# Mutations in a nanobody modelled against a 4-fold beta flower domain protein

A tyrosine on a helix was the lone aromatic residue of the site examined here, among arginines, acidic residues and aliphatic side chains. The target was a 4-fold beta flower domain-containing protein from Acidobacteriota, possibly a single domain of it, and the binder was a nanobody. All structures and binding effects described here were predicted by computation, and none was measured.

Target: MERPLYDLNGQAVAYIADDGERTICLWNGLAVAYIDEQLDCYGWNGQCLGWIEGGVLFDDRGQGVGFLRAEYSTRLRSEPGRQAKIVKRAKHPKSPPCPRPARPRGNSHLPLIDFLKAGAIDRA

Starting nanobody: QVQLQESGGGLVQPGGSLTLSCAASGYVSGIDKWGWFRQAPGKENEGVAAIVIDLDLKTYADSVKGRFTISRDNAKDTVYLRMNSLKPEDTAIYYCASSRHSGRDFTDMDYWGQGTQVTVSS

The two are predicted to dock like this:
């Protein structure tokens, strides 16, 4: 089952595809990011966007932008229908990973959808 | 704050199988990673298998790939190590460990169990 990725308001805006590569697709089917074996979150454009820790997606400043565990919210919103996946382009080579602060730095003001779109290679 | 208890160890003949269990209790919220480690007599502790819960990302030591399987029961705070095709060199005390920190698969473990003995002998 392809796991939803929730924003801080409890809205599923993306999901982790069941493709063996931990691809993050937006709800419209566009692949924009992925989680590597070191739990860093990279954009399709090769930029390190953040990382996963404890079921929370952190941005490169160590602020939480989204989460994987439904129990982290008391108010999950209804999920819209997912669109068909868009044909993936080749990933760009990875940049160096984000430095990780020793402790979480609160919640990001950046919406999860905008955080993920920064990883796209083509906005068309 | 988190207690880990291994079980399922014992004596088995070469080529045999065992399944180890690790039950967690206490404040288990926020655990992200589980691992199995082993220490043979006179040797250093080594990572055997690890799983990152949310991503089902599994990693194995080369010496156990294809023979050992780590798994987790999502409805319980329990992790398993199924060990098949056991060899005398697998003889060790096996430890369960867990972490609230994600990272490299065998590093940064916060909590450790007491261990369970696995002996593989003819």
């Amino acid at each position: 089952m392809e796991r939803p990725l929730y924003d801080l308001n409890g809205q599923a805006v993306a999901y982790i595809a069941d493709d063996g590569e931990r691809t993050i697709c937006l709800w419209n089917g566009l692949a924009v990011a992925y989680i590597d074996e070191q739990l860093d979150c990279y954009g399709w454009n090769g930029q390190c966007l953040g990382w996963i820790e404890g079921g929370v997606l952190f941005d490169d400043r160590g602020q939480g932008v989204g989460f994987l565990r439904a129990e982290y919210s008391t108010r999950l919103r209804s999920e819209p229908g997912r669109q068909a996946k868009i044909v993936k382009r080749a990933k760009h080579p990875k940049s160096p990973p984000c430095p990780r602060p020793a402790r979480p730095r609160g919640n990001s003001h950046l919406p999860l959808i905008d955080f993920l779109k920064a990883g796209a290679i083509d906005r068309a | 704050q988190v207690q880990l208890q291994e079980s399922g160890g014992g004596l088995v003949q070469p080529g045999g199988s065992l399944t180890l269990s690790c039950a967690a209790s206490g404040y288990v919220s926020g655990i992200d990673k589980w691992g199995w480690f082993r220490q043979a007599p006179g040797k250093e502790n080594e990572g055997v298998a690890a799983i990152v819960i949310d991503l089902d990302l599994k990693t194995y030591a080369d010496s156990v790939k294809g023979r050992f399987t780590i798994s987790r029961d999502n409805a319980k705070d329990t992790v398993y190590l199924r060990m098949n095709s056991l060899k005398p060199e697998d003889t060790a005390i096996y430890y369960c460990a867990s972490s609230r920190h994600s990272g490299r698969d065998f590093t940064d473990m916060d909590y450790w169990g007491q261990g369970t003995q696995v002996t593989v002998s003819s």

Numbering ran sequentially along each chain, without an antibody scheme. All mutations were in the nanobody, and each variant was compared with the working design, the best so far. The starting nanobody could not be placed on the target with confidence.

1. I53W, in CDR2, gave a predicted gain and was carried forward. The nanobody now adopted a defined pose, although the tryptophan only grazed target R3. So light a contact did not by itself explain the improvement.

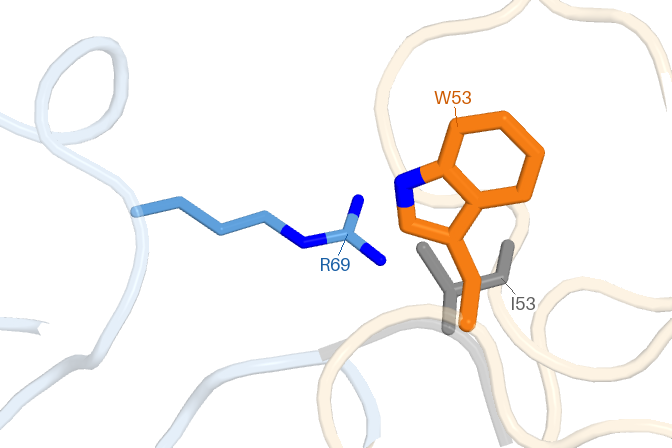
I53W near target R69, with the old side chain in gray, the new one in orange and target residues in blue. Throughout, dashed lines are the polar contacts of just the one model drawn; the discussion ignores those that don't recur across predictions.

2. D54G was predicted to weaken binding greatly. The aspartate had formed salt bridges with target R3 and R69, hydrogen-bonded to target R3 and G55, and packed against target L68. With glycine, no reliable pose remained, perhaps because it removed the side chain and made CDR2 more flexible.

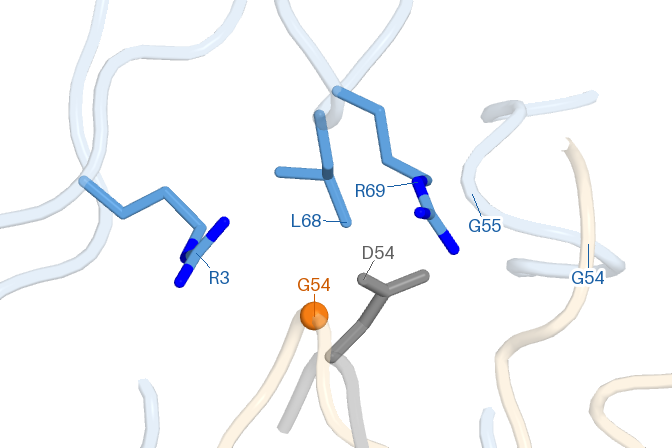
D54G with target R3, G54, G55, L68 and R69.

3. R104Y, in CDR3, was strongly disfavored by the calculation. The arginine had lain against target E37 in a salt bridge, which a neutral aromatic ring could not reproduce, and the pose became uncertain.

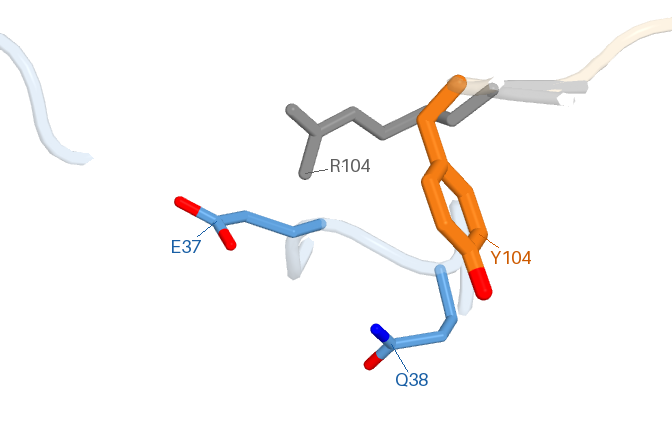
R104Y with target E37 and Q38.

4. V52E, D54S, L55V and R100K together were expected to help, and entered the working design. Where the leucine had met only target R22, V55 also reached target I16, I35 and I52, a suitably hydrophobic setting for valine. E52 gained packing against target L39, K100 remained marginal, and W53 settled against target R3 with a backbone hydrogen bond. S54 kept the contact with target L68 but gave up the aspartate's salt bridges, and R104 lost its bridge to target E37. Those ion pairs thus seemed dispensable here, though no single mutation could be credited.

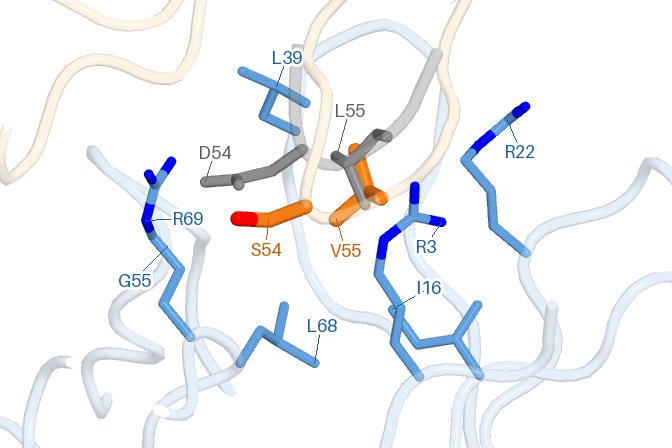
D54S and L55V with target R3, I16, R22, L39, L68 and R69.

5. For H101T with G103S, the predicted effect was negative. Before and after, these CDR3 positions only brushed target E53 and L39, respectively. Between them, however, S102 lost its backbone hydrogen bond to target E53, suggesting a shift in the loop.

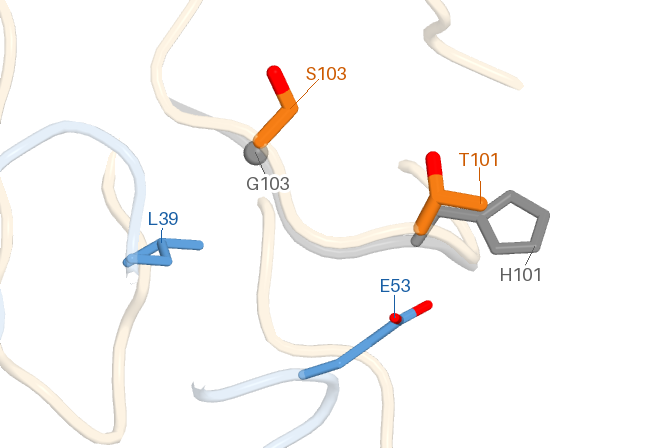
H101T and G103S with target L39 and E53.

6. I31Y, E52S, W53D and R104S produced a large predicted loss, leaving no dependable pose. I31 had made a backbone hydrogen bond to target R69, while E52 had packed against target L39, W53 against target R3 and R69, and R104 against target E37 and Q38. Shortening three contacting side chains plausibly removed too much surface, but their shares could not be separated.

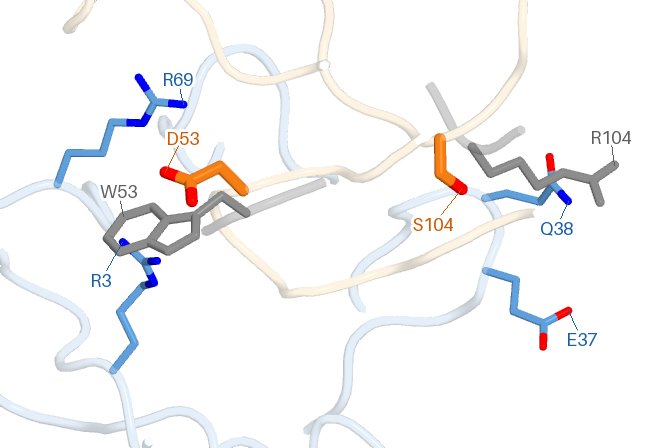
W53D and R104S with target R3, E37, Q38 and R69.

7. G103S alone was expected to hurt. The light contact at this position moved from target L39 to target R100. Nanobody R104 gained a salt bridge with target D40 but approached the like charge of target R100, and framework N74 lost a hydrogen bond to target E71. These costs may have outweighed the new ion pair.

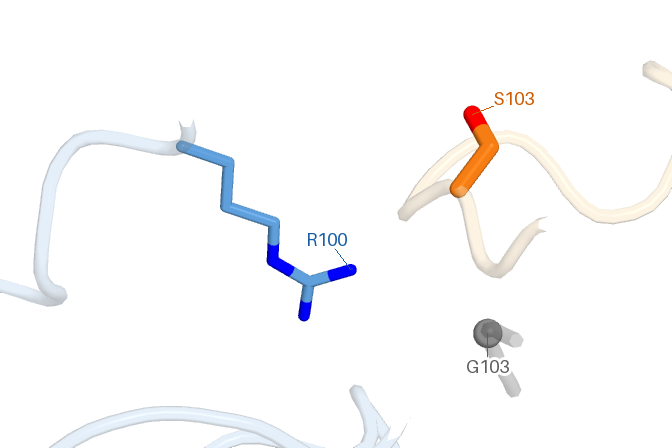
G103S near target R100, with the old binder laid onto the new pose.

8. H101T alone was predicted to weaken binding sharply. The histidine had scarcely touched target E53, yet the model could no longer place the nanobody reliably. The contacts did not explain this; a role in shaping CDR3 was one possibility.

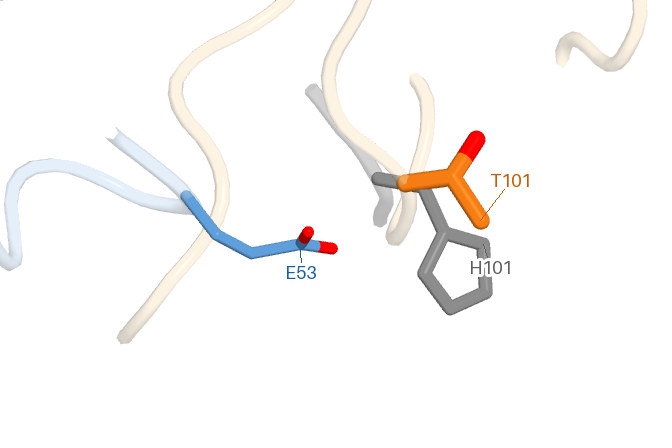
H101T with target E53.

9. The calculation disfavored S29D with G30D, in CDR1. D29 gained a backbone hydrogen bond to target R69 where serine had made no lasting contact. D30 merely skimmed target G54, R69 and Y72, little more than glycine had done. Neither carboxylate formed a salt bridge, so the added charge may have gone uncompensated.

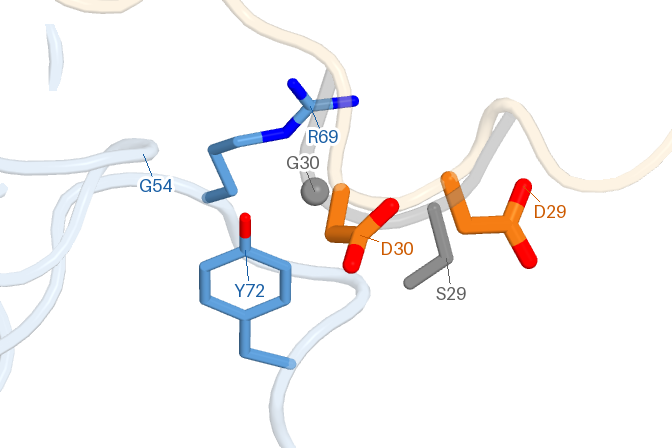
S29D and G30D with target G54, R69 and Y72.

10. D56N with H101T had a strongly negative predicted effect. Asparagine removed a like-charge approach to target D18 but made no stable contact of its own. T101 stayed at the fringe of target E53, and N74 lost a hydrogen bond to target R69. Since H101T had fared badly alone, D56N could not be judged separately.

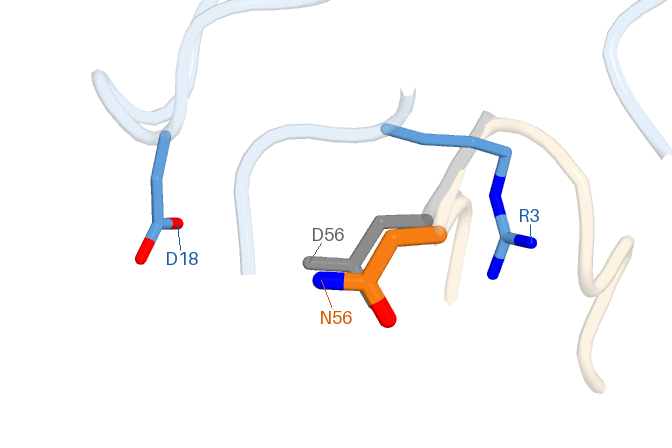
D56N with target R3 and D18.

11. G103S with F106W was predicted to strengthen binding, and both were retained. S103 moved from the edge of target L39 to that of target Q38 and R100. R104 gained a salt bridge with target D40 and packing against target P97, while S102 traded hydrogen bonds to target E53 and G54 for one to the backbone of target I52. Comparison with variant 7 pointed to F106W as the difference. Neither aromatic residue touched the target consistently, so the tryptophan may have acted by supporting CDR3.

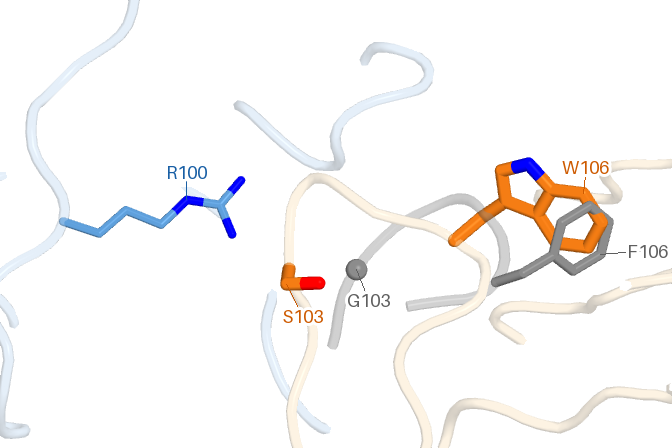
G103S and F106W near target R100, with the old binder laid onto the new pose.

12. V55W with S102K was expected to hurt severely, and yielded no trustworthy pose. V55 had fitted against target R22 and I52, and S102 had packed against target E53 while hydrogen-bonding to the target backbone. Both replacements were much larger, so crowding at either position was a plausible cause.

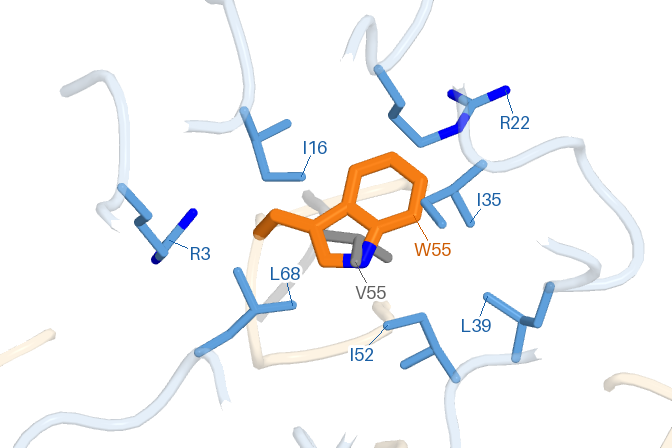
V55W, laid onto the earlier pose, with target R3, I16, R22, I35, L39 and I52.

13. A large predicted loss followed S102N with R104G, and the pose was again unresolved. Asparagine altered the small residue beside target I52 and E53. Glycine removed a side chain that had packed against target Q38, P97 and R100, paired with target D40, and hydrogen-bonded to the backbone of target C98. This fitted the earlier sensitivity of position 104, although S102N may have contributed.

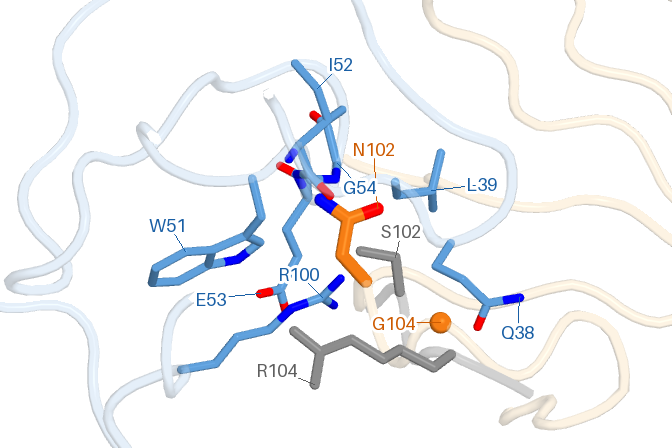
S102N and R104G, laid onto the earlier pose, with target Q38, I52, E53 and R100.

14. V55I was heavily disfavored by the calculation. Isoleucine kept the contact with target R22 but met target I16 and L39 in place of target I52. S102 regained its hydrogen bond to target E53, whereas W53 lost its bond to target R3 and L57 its packing against target R22. One extra methylene group apparently sufficed to displace CDR2.

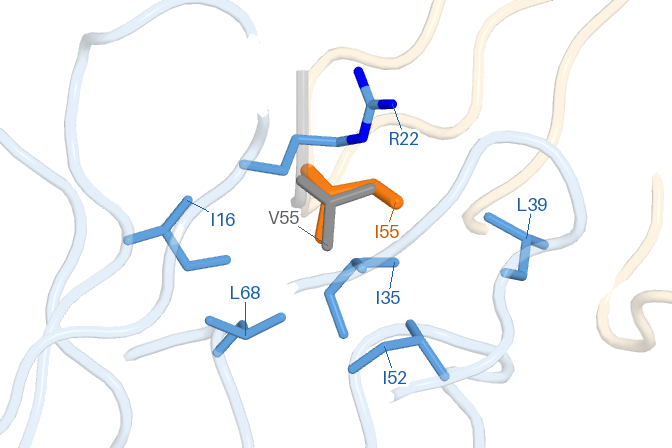
V55I with target I16, R22, I35, L39, I52 and L68.

15. G30P with K33R brought a predicted gain and was adopted. Glycine had only grazed target G54 and Y72, whereas proline packed against target R69, E71 and Y72. Its ring offered a nonpolar surface and may have stiffened CDR1. R33 just reached target L39, where lysine had made no persistent contact. The gain came despite lost contacts from S54, S102 and R104 to target R69, I52 and P97, respectively, and neither mutation was tested alone.

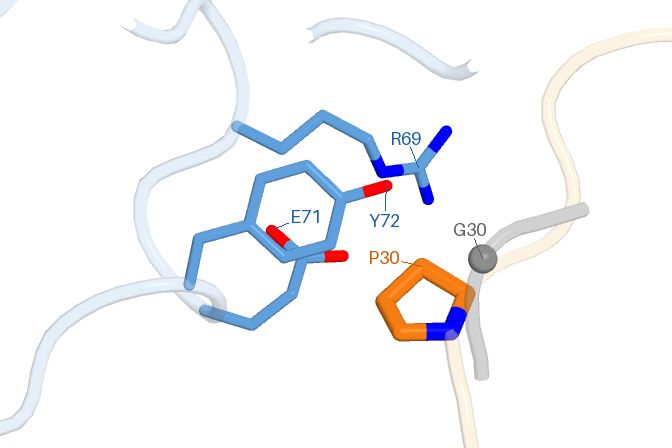
G30P with target R69, E71 and Y72.

Variant 15 was the best design overall, with a confidently modelled interface and a large predicted gain over the start. It carried G30P, K33R, V52E, I53W, D54S, L55V, R100K, G103S and F106W.

Final nanobody: QVQLQESGGGLVQPGGSLTLSCAASGYVSPIDRWGWFRQAPGKENEGVAAIEWSVDLKTYADSVKGRFTISRDNAKDTVYLRMNSLKPEDTAIYYCASSKHSSRDWTDMDYWGQGTQVTVSS

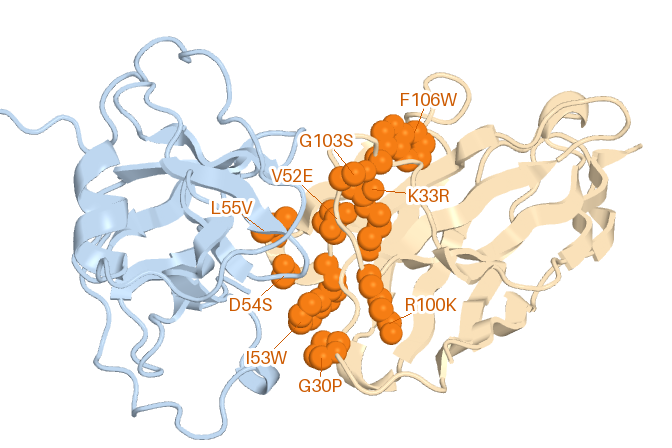
The final complex, with the target in pale blue, the binder in pale orange and side chains differing from the start as orange spheres.

The predictions favored an interface centred on CDR2, with tryptophan at 53 against target R3 and R69, a small polar residue at 54 beside target L68, and compact valine at 55 against target I16, R22 and I52. Nanobody E52 and L57 covered target L39. Target R69 was also held by a salt bridge from D32, a hydrogen bond from N74 and packing from P30, which extended to target Y72. In CDR3, the calculations favored histidine at 101, serine at 102 against target E53 and G54, arginine at 104 near the target's acidic residues, and tryptophan at 106 alongside S103. They argued against glycine at 54, bulkier residues at 55, threonine at 101, paired aspartates at 29 and 30, and loss of the arginine at 104.